The target is a putative protein N(5)-glutamine methyltransferase from the Terrabacteria group.

Target sequence: IVGWASFAGLRIAVEPGVFVPRLRSGLVVEIAAREPADLVVDLCCGTAALGAALAARWPAAEVHAADCDPVAVASARRNLPPERVHEGDLYDALPGDLRGRVDLLVVNAPYVPTTAIATMPREARDHEHLVALDGGADGLDVQRRVAREASAWLRPGGRLVIETGRDQADRTVGLLREAGLCAAVETDDEIGGTAVLGRT

Starting minibinder: GKRSPKEQAKLRAEVFAELKEEMEAVQKQAKKEENKSFARRMMESFKEVVKMKAEANPNISRADLKEFVEDLFQFYAMVFMRVINQ

Predicted complex (target, then binder):
């Protein structure tokens, strides 16, 4: 079914089987909005709800989104200019000329442990793009990959905001620090979400 | 102390009850009998993973378990919808 979901005051177009951010993911937008950004990337974008919310907040900003899943890309292209939505694996999807210039990376990737995928019926396990979401033993393999290259894409003083589970926040801070970022946990009592803010 | 197995099962059941409408809405998307079978097996898998999480973390707070369950359910629902619409 094709529909829409509310997020951050917007109607986000949704294709069937694409992740839609939960209301708590608005914390990522609120953290991001504390400082203006001119060049923004929504990595593992799904519907690109995060990117769309930031584009609405900053109409002059250059907002890109990337996802390896062609169904997610199709959904995202309904929510952002299609030429700014890139299909590919994490940073490999992005135009190379963004490297070193990104003011703000935002990420809300599922953190699904391998055991969840391994336990699923074969119909689900054999679907190629679902295997790409496998988070490894601790559920954080995607986040680890994001952190590893973030400093190469961010400008000096640029920010990474990554949503995390409450029980994974300290591990996520560790990943960003191992990659050379200053990092801290961010929470909000009203929204109830958890994110990690990193800086170069 | 750890929660007893009975207390843990009760906590999981309470968290699942909060998702009942969402679970039913996803399952109603299964029109063909083969998709209804797939939906049942996906639900079994989902519940087993939640049980494994709770067993590995016997003192997990209700809030942390609820968050995990909701996130896992969103993933399971996404997978289910992708497969039945291919």
């Amino acid at each position: 079914i094709v529909g829409w979901a509310s997020f951050a005051g917007l109607r986000i177009a949704v294709e069937p089987g694409v992740f839609v951010p939960r209301l708590r993911s608005g914390l990522v937008v609120e953290i991001a909005a504390r400082e203006p950004a001119d060049l923004v990337v929504d990595l593992c974008c799904g519907t690109a709800a995060l990117g769309a919310a930031l584009a609405a907040r900053w109409p002059a900003a250059e907002v890109h989104a990337a996802d390896c899943d062609p169904v997610a890309v199709a959904s995202a292209r309904r929510n952002l200019p299609p030429e700014r939505v890139h299909e590919g694996d994490l940073y490999d999807a992005l135009p190379g000329d963004l490297r070193g210039r990104v003011d703000l990376l935002v990420v809300n990737a599922p953190y699904v442990p391998t055991t969840a995928i391994a336990t699923m019926p074969r119909e689900a396990r054999d679907h190629e793009h679902l295997v790409a979401l496998d988070g490894g033993a601790d559920g954080l393999d995607v986040q680890r990959r994001v952190a590893r290259e973030a400093s190469a894409w961010l400008r000096p003083g640029g920010r990474l905001v990554i949503e995390t589970g409450r029980d994974q926040a300290d591990r996520t801070v560790g990943l960003l620090r191992e990659a050379g970022l200053c990092a801290a946990v961010e929470t909000d009592d009203e929204i109830g979400g958890t994110a990690v803010l990193g800086r170069t | 102390g750890k929660r007893s197995p009975k207390e843990q099962a009760k906590l999981r059941a309470e968290v699942f009850a909060e998702l009942k409408e969402e679970m039913e809405a996803v399952q109603k998307q299964a029109k063909k009998e083969e998709n209804k079978s797939f939906a049942r097996r996906m639900m079994e898998s989902f519940k087993e993973v939640v049980k494994m999480k709770a067993e590995a973390n016997p003192n997990i707070s209700r809030a942390d378990l609820k968050e995990f369950v909701e996130d896992l359910f969103q993933f399971y629902a996404m997978v289910f919808m992708r497969v039945i619409n291919q």

Every structure and binding outcome here is a computed prediction, not an experimental measurement.

The first mutant makes the binder replacements D64Y and V79D. Asp64 forms a salt bridge with the target's Arg166, while Val79 sits against target Met120, Ala124 and Leu130. By the model, the mutant is less likely to bind than its parent, the starting design. Tyr64 lies along target residues 165 to 168, and Asp79 keeps only Ala124. Putting a carboxylate in a greasy patch is probably costly, though the lost salt bridge may also matter.

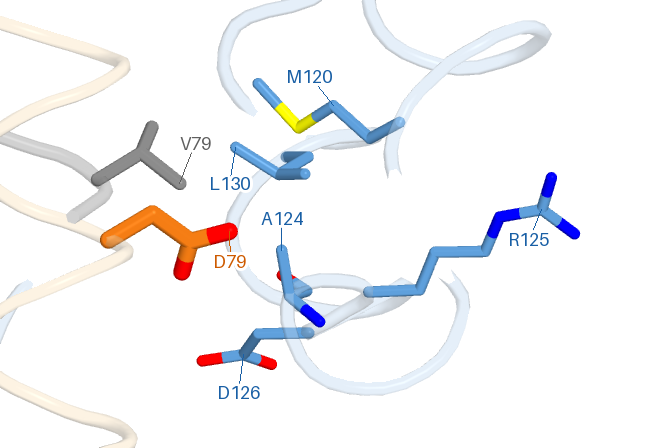
V79D near target Met120, Ala124 and Leu130, with the old side chain gray, the new one orange and target residues blue. Each close-up shows one of several predicted models, with close polar atoms joined by dashes; some don't hold up in repeat predictions, and the text doesn't count them.

Next come F38W and R41A. Phe38 rests on target Pro121, Glu123 and Ala124, and Arg41 touches Pro121 and pairs with Glu123. Predicted affinity is lower. Trp38 finds the same partners as the smaller ring, while Ala41 only grazes Pro121, so the missing charge pair is the likelier cause.

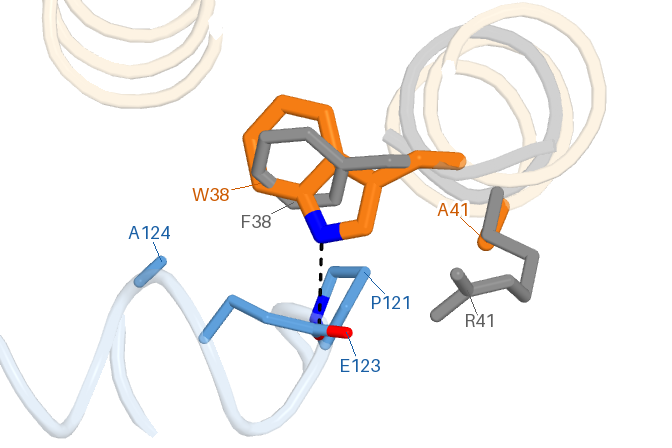
F38W and R41A beside target Pro121, Glu123 and Ala124.

D64N, R82T and V83E go in together. Asp64 pairs with target Arg166, and Val83 touches Glu123. Arg82 hydrogen-bonds to the target's Gly17 backbone, pairs with its Asp69 and contacts its Val71 and His127. The model finds this mutant less likely to bind. Asn64 makes little contact, Thr82 retains just the Gly17 bond, and Glu83 lies against target Glu123 and His127. Losing arginine's reach and bringing two acids together could both hurt.

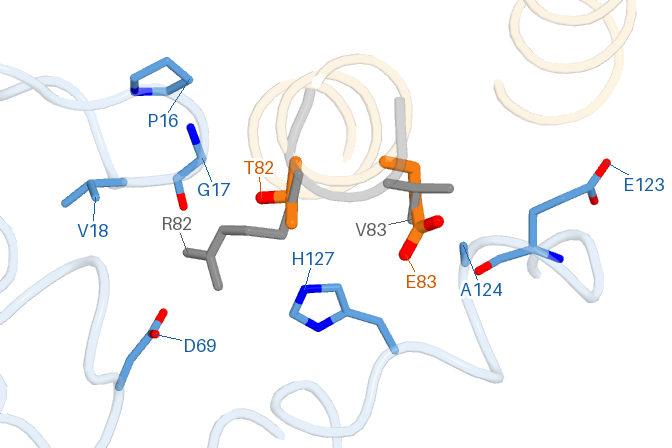
R82T and V83E with target Gly17, Asp69, Glu123 and His127.

E70R and Q86K change a glutamate paired with target Arg22 and a terminal glutamine that brushes target His127. Predicted affinity stays about level, and the parent is kept. Arg70 sits against Arg22 despite their like charges, and Lys86 has no lasting partner. The original salt bridge therefore seems dispensable.

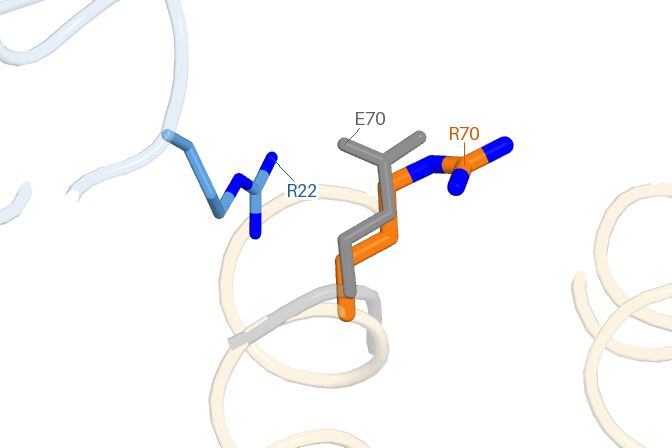
E70R next to target Arg22.

The following mutant carries M42Y, A63Q and Y76I. Met42 contacts target Met120, Pro121 and Ala124, and Ala63 just reaches Arg166. Tyr76 leans on target Met120 and hydrogen-bonds to the Ala116 backbone. Binding becomes less likely, by the model. Tyr42 keeps the methionine's partners and Gln63 holds none, while Ile76 loses the hydrogen bond and most of the Met120 contact. The shorter side chain at 76, lacking a hydroxyl, is the natural suspect.

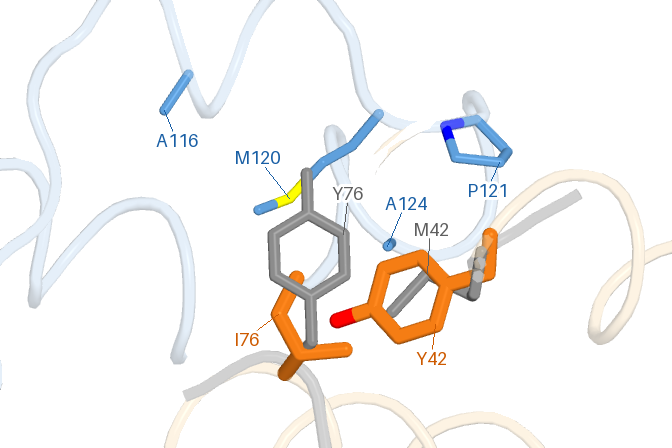
M42Y and Y76I around target Ala116, Met120, Pro121 and Ala124.

D71M and Q74D alter neighbors on the binder's third helix. Asp71 pairs with target Arg22 and Arg24 and hydrogen-bonds to Tyr111. Gln74 touches target Phe19 and Arg22 and bonds to the Val20 backbone. Predicted affinity is higher, and this mutant becomes the parent. Met71 settles against target Pro110, Tyr111 and Val112, while Asp74 pairs with Arg22. Binder Glu22 also pairs with Arg22, and binder Glu70 switches to Arg24. Plausibly, methionine adds nonpolar packing while other acids take over the arginines.

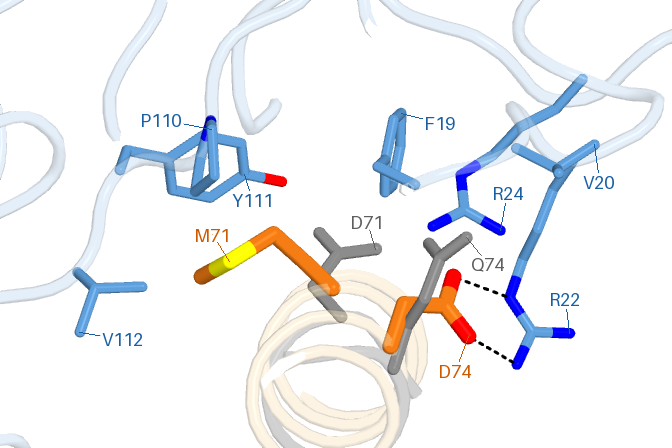
D71M and Q74D among target Phe19, Arg22, Arg24, Pro110, Tyr111 and Val112.

L19F, Q29A and M71D follow. Leu19 and Gln29, in the binder's first helix, have no regular partners, and Met71 covers target Pro110, Tyr111 and Val112. The mutant is less likely to bind, by the model. Phe19 of the binder skims target Arg22, and Ala29 stays clear. Asp71 recovers its bonds to target Arg24 and Tyr111 but leaves Pro110 and Val112, suggesting that nonpolar coverage is worth more here.

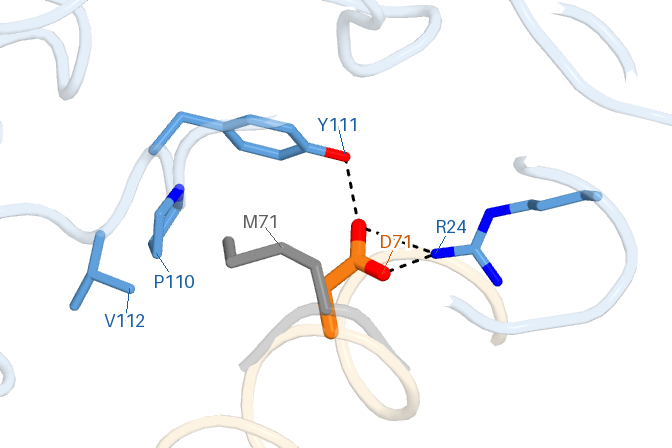
M71D with target Arg24, Pro110, Tyr111 and Val112.

With Q29M, E48Y and E70D, the outgoing residues are the unengaged Gln29, Glu48 on target Thr119, and Glu70, which touches target Arg22 and pairs with Arg24. Predicted affinity is essentially unchanged, so the parent stands. Met29 grazes target Ile1, Tyr48 still meets Thr119, and Asp70 preserves the salt bridge. Much the same contacts seem to give much the same result.

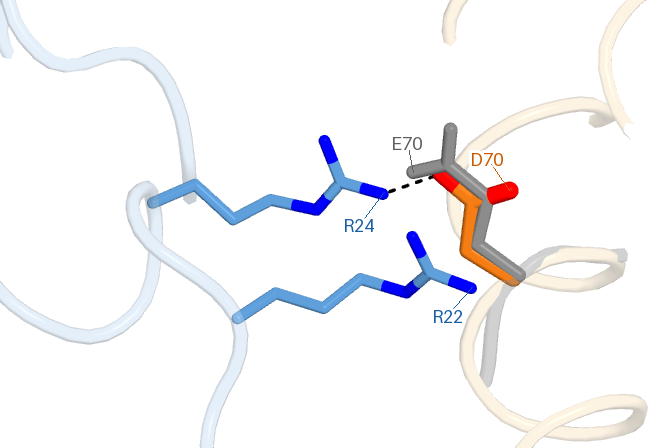
E70D alongside target Arg22 and Arg24.

Now consider F38Y and F75K. Phe38 lies on target Pro121, Glu123 and Ala124, and Phe75 nestles among target Pro110, Val112, Ile117, Met120, Leu130 and Leu133. Predicted affinity is far lower. Tyr38 loses Ala124, and Lys75 retains only Pro110 and Val112. Trading a ring for a charged chain in this hydrophobic pocket probably explains most of the drop.

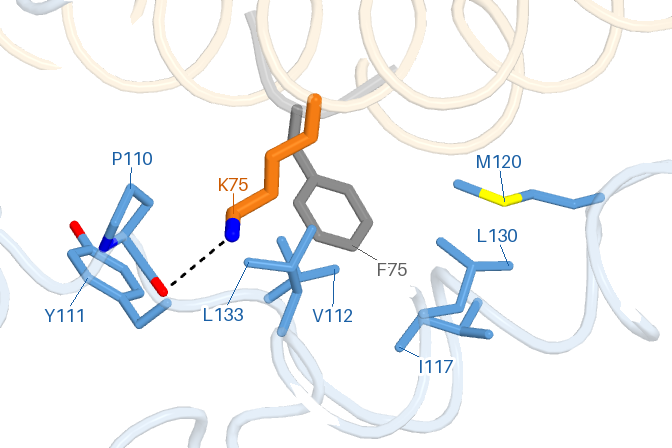
F75K with target Pro110, Val112, Ile117, Met120, Leu130 and Leu133.

Another mutant combines M52L, D64W and M71L. Met52 lightly touches target Thr115, Asp64 now only brushes Arg166 and Asp167, and Met71 spans Pro110, Tyr111 and Val112. The model rates it less likely to bind. Leu52 loses contact, Trp64 lies on target Arg166 and Asp167, and Leu71 meets Arg24 and Tyr111 but misses Pro110 and Val112. Branched leucine may lack methionine's reach, although its effect is not isolated.

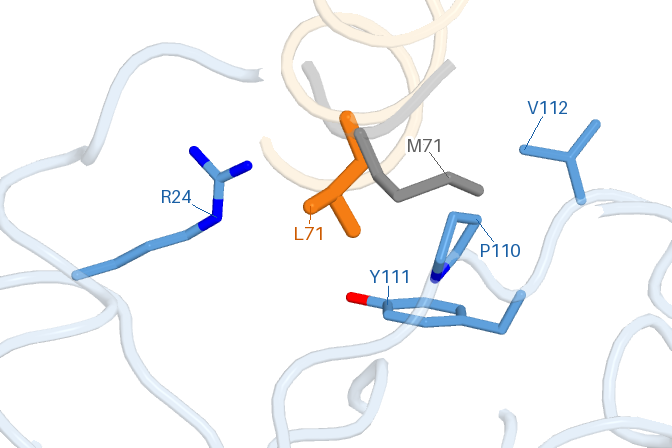
M71L near target Arg24, Pro110, Tyr111 and Val112.

A17E, E48K and M71D replace an alanine with no partner, the glutamate on target Thr119, and the methionine on target Pro110, Tyr111 and Val112. Predicted affinity comes out lower. Glu17 stays unengaged, Lys48 still touches Thr119, and Asp71 holds only a salt bridge to target Arg24. As with the earlier return to aspartate, binder Phe75 also loses target Pro110, so Met71 may help seat that ring.

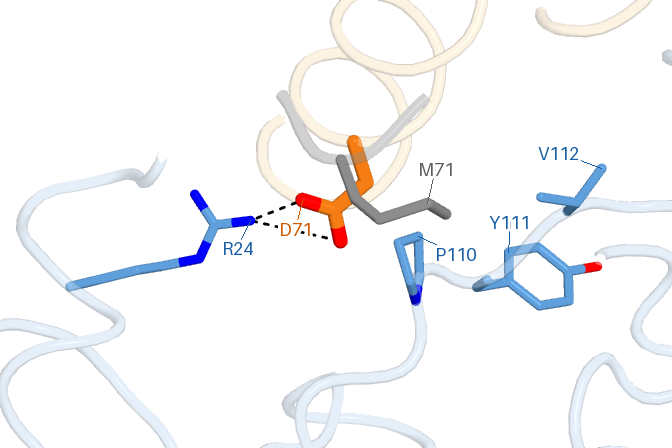
M71D beside target Arg24, Pro110, Tyr111 and Val112.

Then come S45D, K53Y and E70D. Ser45 hydrogen-bonds to the backbone of target Thr119 and Met120, Lys53 pairs with target Asp167, and Glu70 pairs with Arg24. By the model, this mutant is much less likely to bind. Asp45 bonds to Thr119 alone, Tyr53 offers Asp167 a neutral hydrogen bond, and Asp70 keeps its salt bridge. Since E70D was tolerated earlier, suspicion falls on an acid near backbone carbonyls at 45, the lost charge at 53, or both.

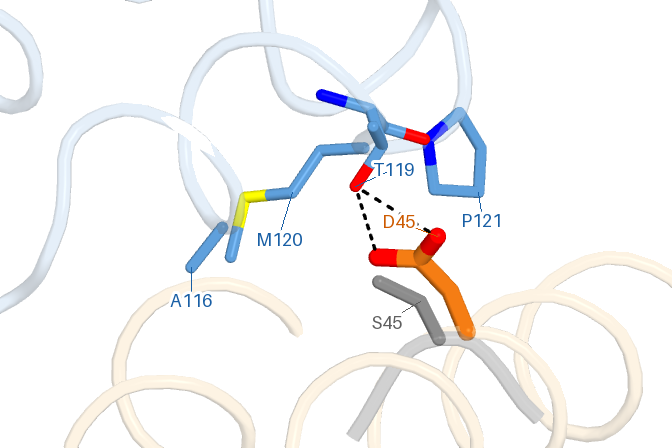
S45D with target Ala116, Thr119, Met120 and Pro121.

E48M, L72Y and F75Y are tested together. Glu48 touches target Thr119, Leu72 touches Val112, and Phe75 fills the pocket lined by Ile117, Met120, Leu130 and Leu133. Predicted affinity falls sharply. Met48 stays on Thr119, Tyr72 moves to target Ala116 and Met120, and Tyr75 loses Ile117 and both leucines. The binder's Tyr76 also gives up its Ala116 bond. The pocket may not accept a hydroxyl, or Tyr72 may crowd its neighbors.

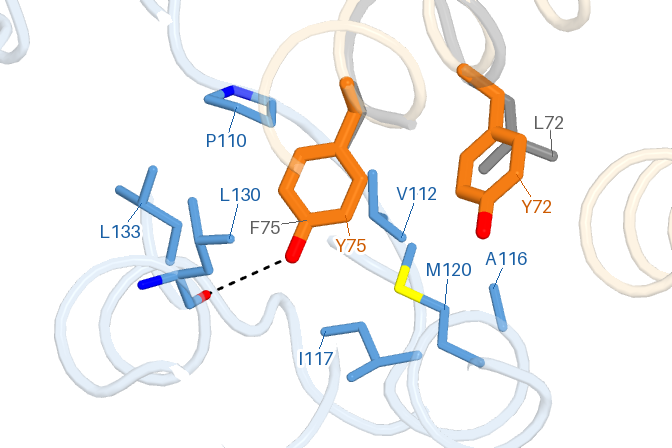
L72Y and F75Y among target Val112, Ala116, Ile117, Met120, Leu130 and Leu133.

For N35D, D64N and V83H, Asn35 starts without a partner, Asp64 skims target Arg166 and Asp167, and Val83 touches target Glu123. The mutant is more likely to bind, by the model, and takes over as parent. Asp35 remains unengaged, Asn64 rests on Arg166, and His83 keeps Glu123 while hydrogen-bonding to target His127. Binder Arg82 shifts from His127 to bond with target His129. This polar network is a plausible source of the gain, though no replacement is tested alone.

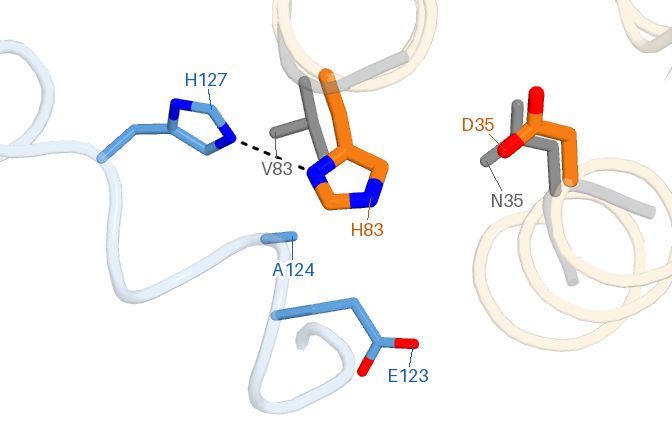
V83H and N35D, shown with target Glu123, Ala124 and His127.

Q27A, K28A and V69A all change binder residues with no persistent target contact. Predicted affinity is higher, making this the new parent. The alanines do not engage the target either, although binder Phe68 now reaches target Pro113. Alanine's preference for helices might help, but the contacts do not really explain the result.

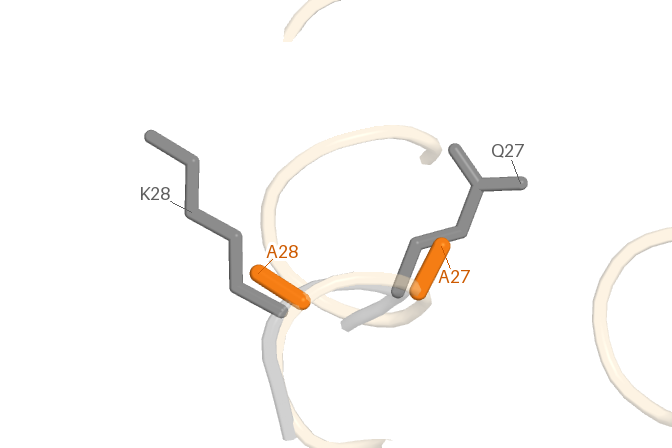
Q27A and K28A, with no target residue close enough to draw.

Y76R and M78L replace the tyrosine that bonds to the target's Ala116 backbone and leans on Met120, and the methionine lying along target Gly17, Val18 and Phe19. The model makes binding far less likely. Arg76 keeps the backbone bond and Met120 and adds a bond to target Thr119, while Leu78 keeps the methionine's partners. However, binder Ser45 and Glu48 lose their packing against Thr119, and Phe68 leaves target Pro113. Arginine may disturb packing that the ring supported, but these changes hardly account for so large a drop.

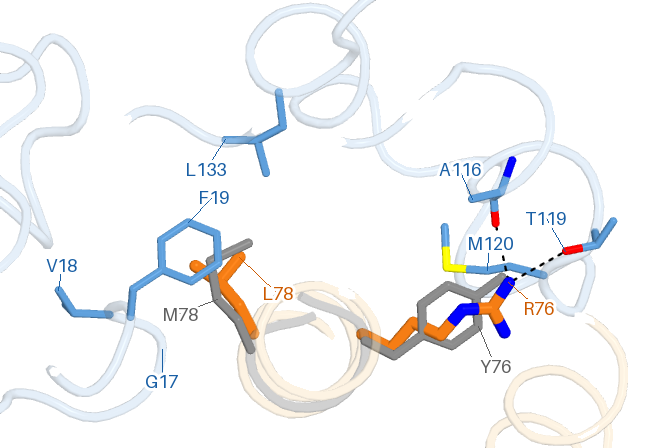
Y76R and M78L with target Gly17, Val18, Phe19, Ala116, Thr119 and Met120.

The best design carries Q27A, K28A, N35D, D64N, V69A, D71M, Q74D and V83H, and its predicted affinity is far higher than that of the starting binder.

Final sequence: GKRSPKEQAKLRAEVFAELKEEMEAVAAQAKKEEDKSFARRMMESFKEVVKMKAEANPNISRANLKEFAEMLFDFYAMVFMRHINQ

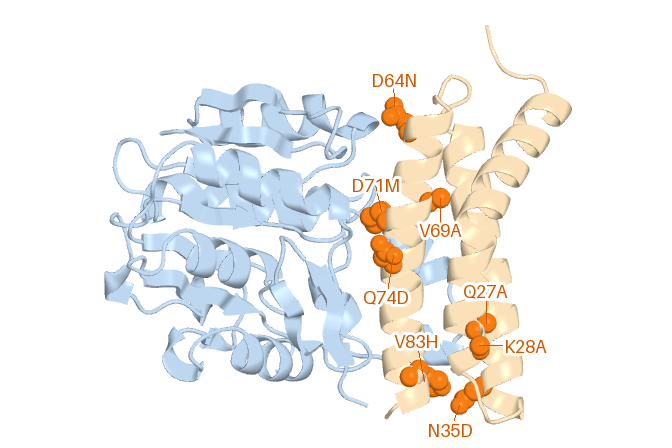
The final complex, with the target pale blue, the binder pale orange and side chains that differ from the start as orange spheres.

For this target, the predictions favor a nonpolar center on the binder's third helix: Phe75 in the hydrophobic pocket, Met71 across target Pro110 to Val112, Val79 against Met120 and Leu130, and Tyr76 bonded to the Ala116 backbone. Around it they favor complementary charges, with binder Asp74 facing target Arg22, Arg41 facing Glu123, Lys53 facing Asp167 and Arg82 facing Asp69. Neutral hydrogen bonders complete the rim, with binder Ser45 at the target's Thr119 backbone and His83 at His127. Binder positions 48 and 70 appear more forgiving.

The predictions argue against charges at binder positions 71, 75, 76 and 79, tyrosine at 75, an acid at 45, and shortening either Arg41 or Arg82. Each of these was tried alongside other replacements, so the individual preferences remain inferences.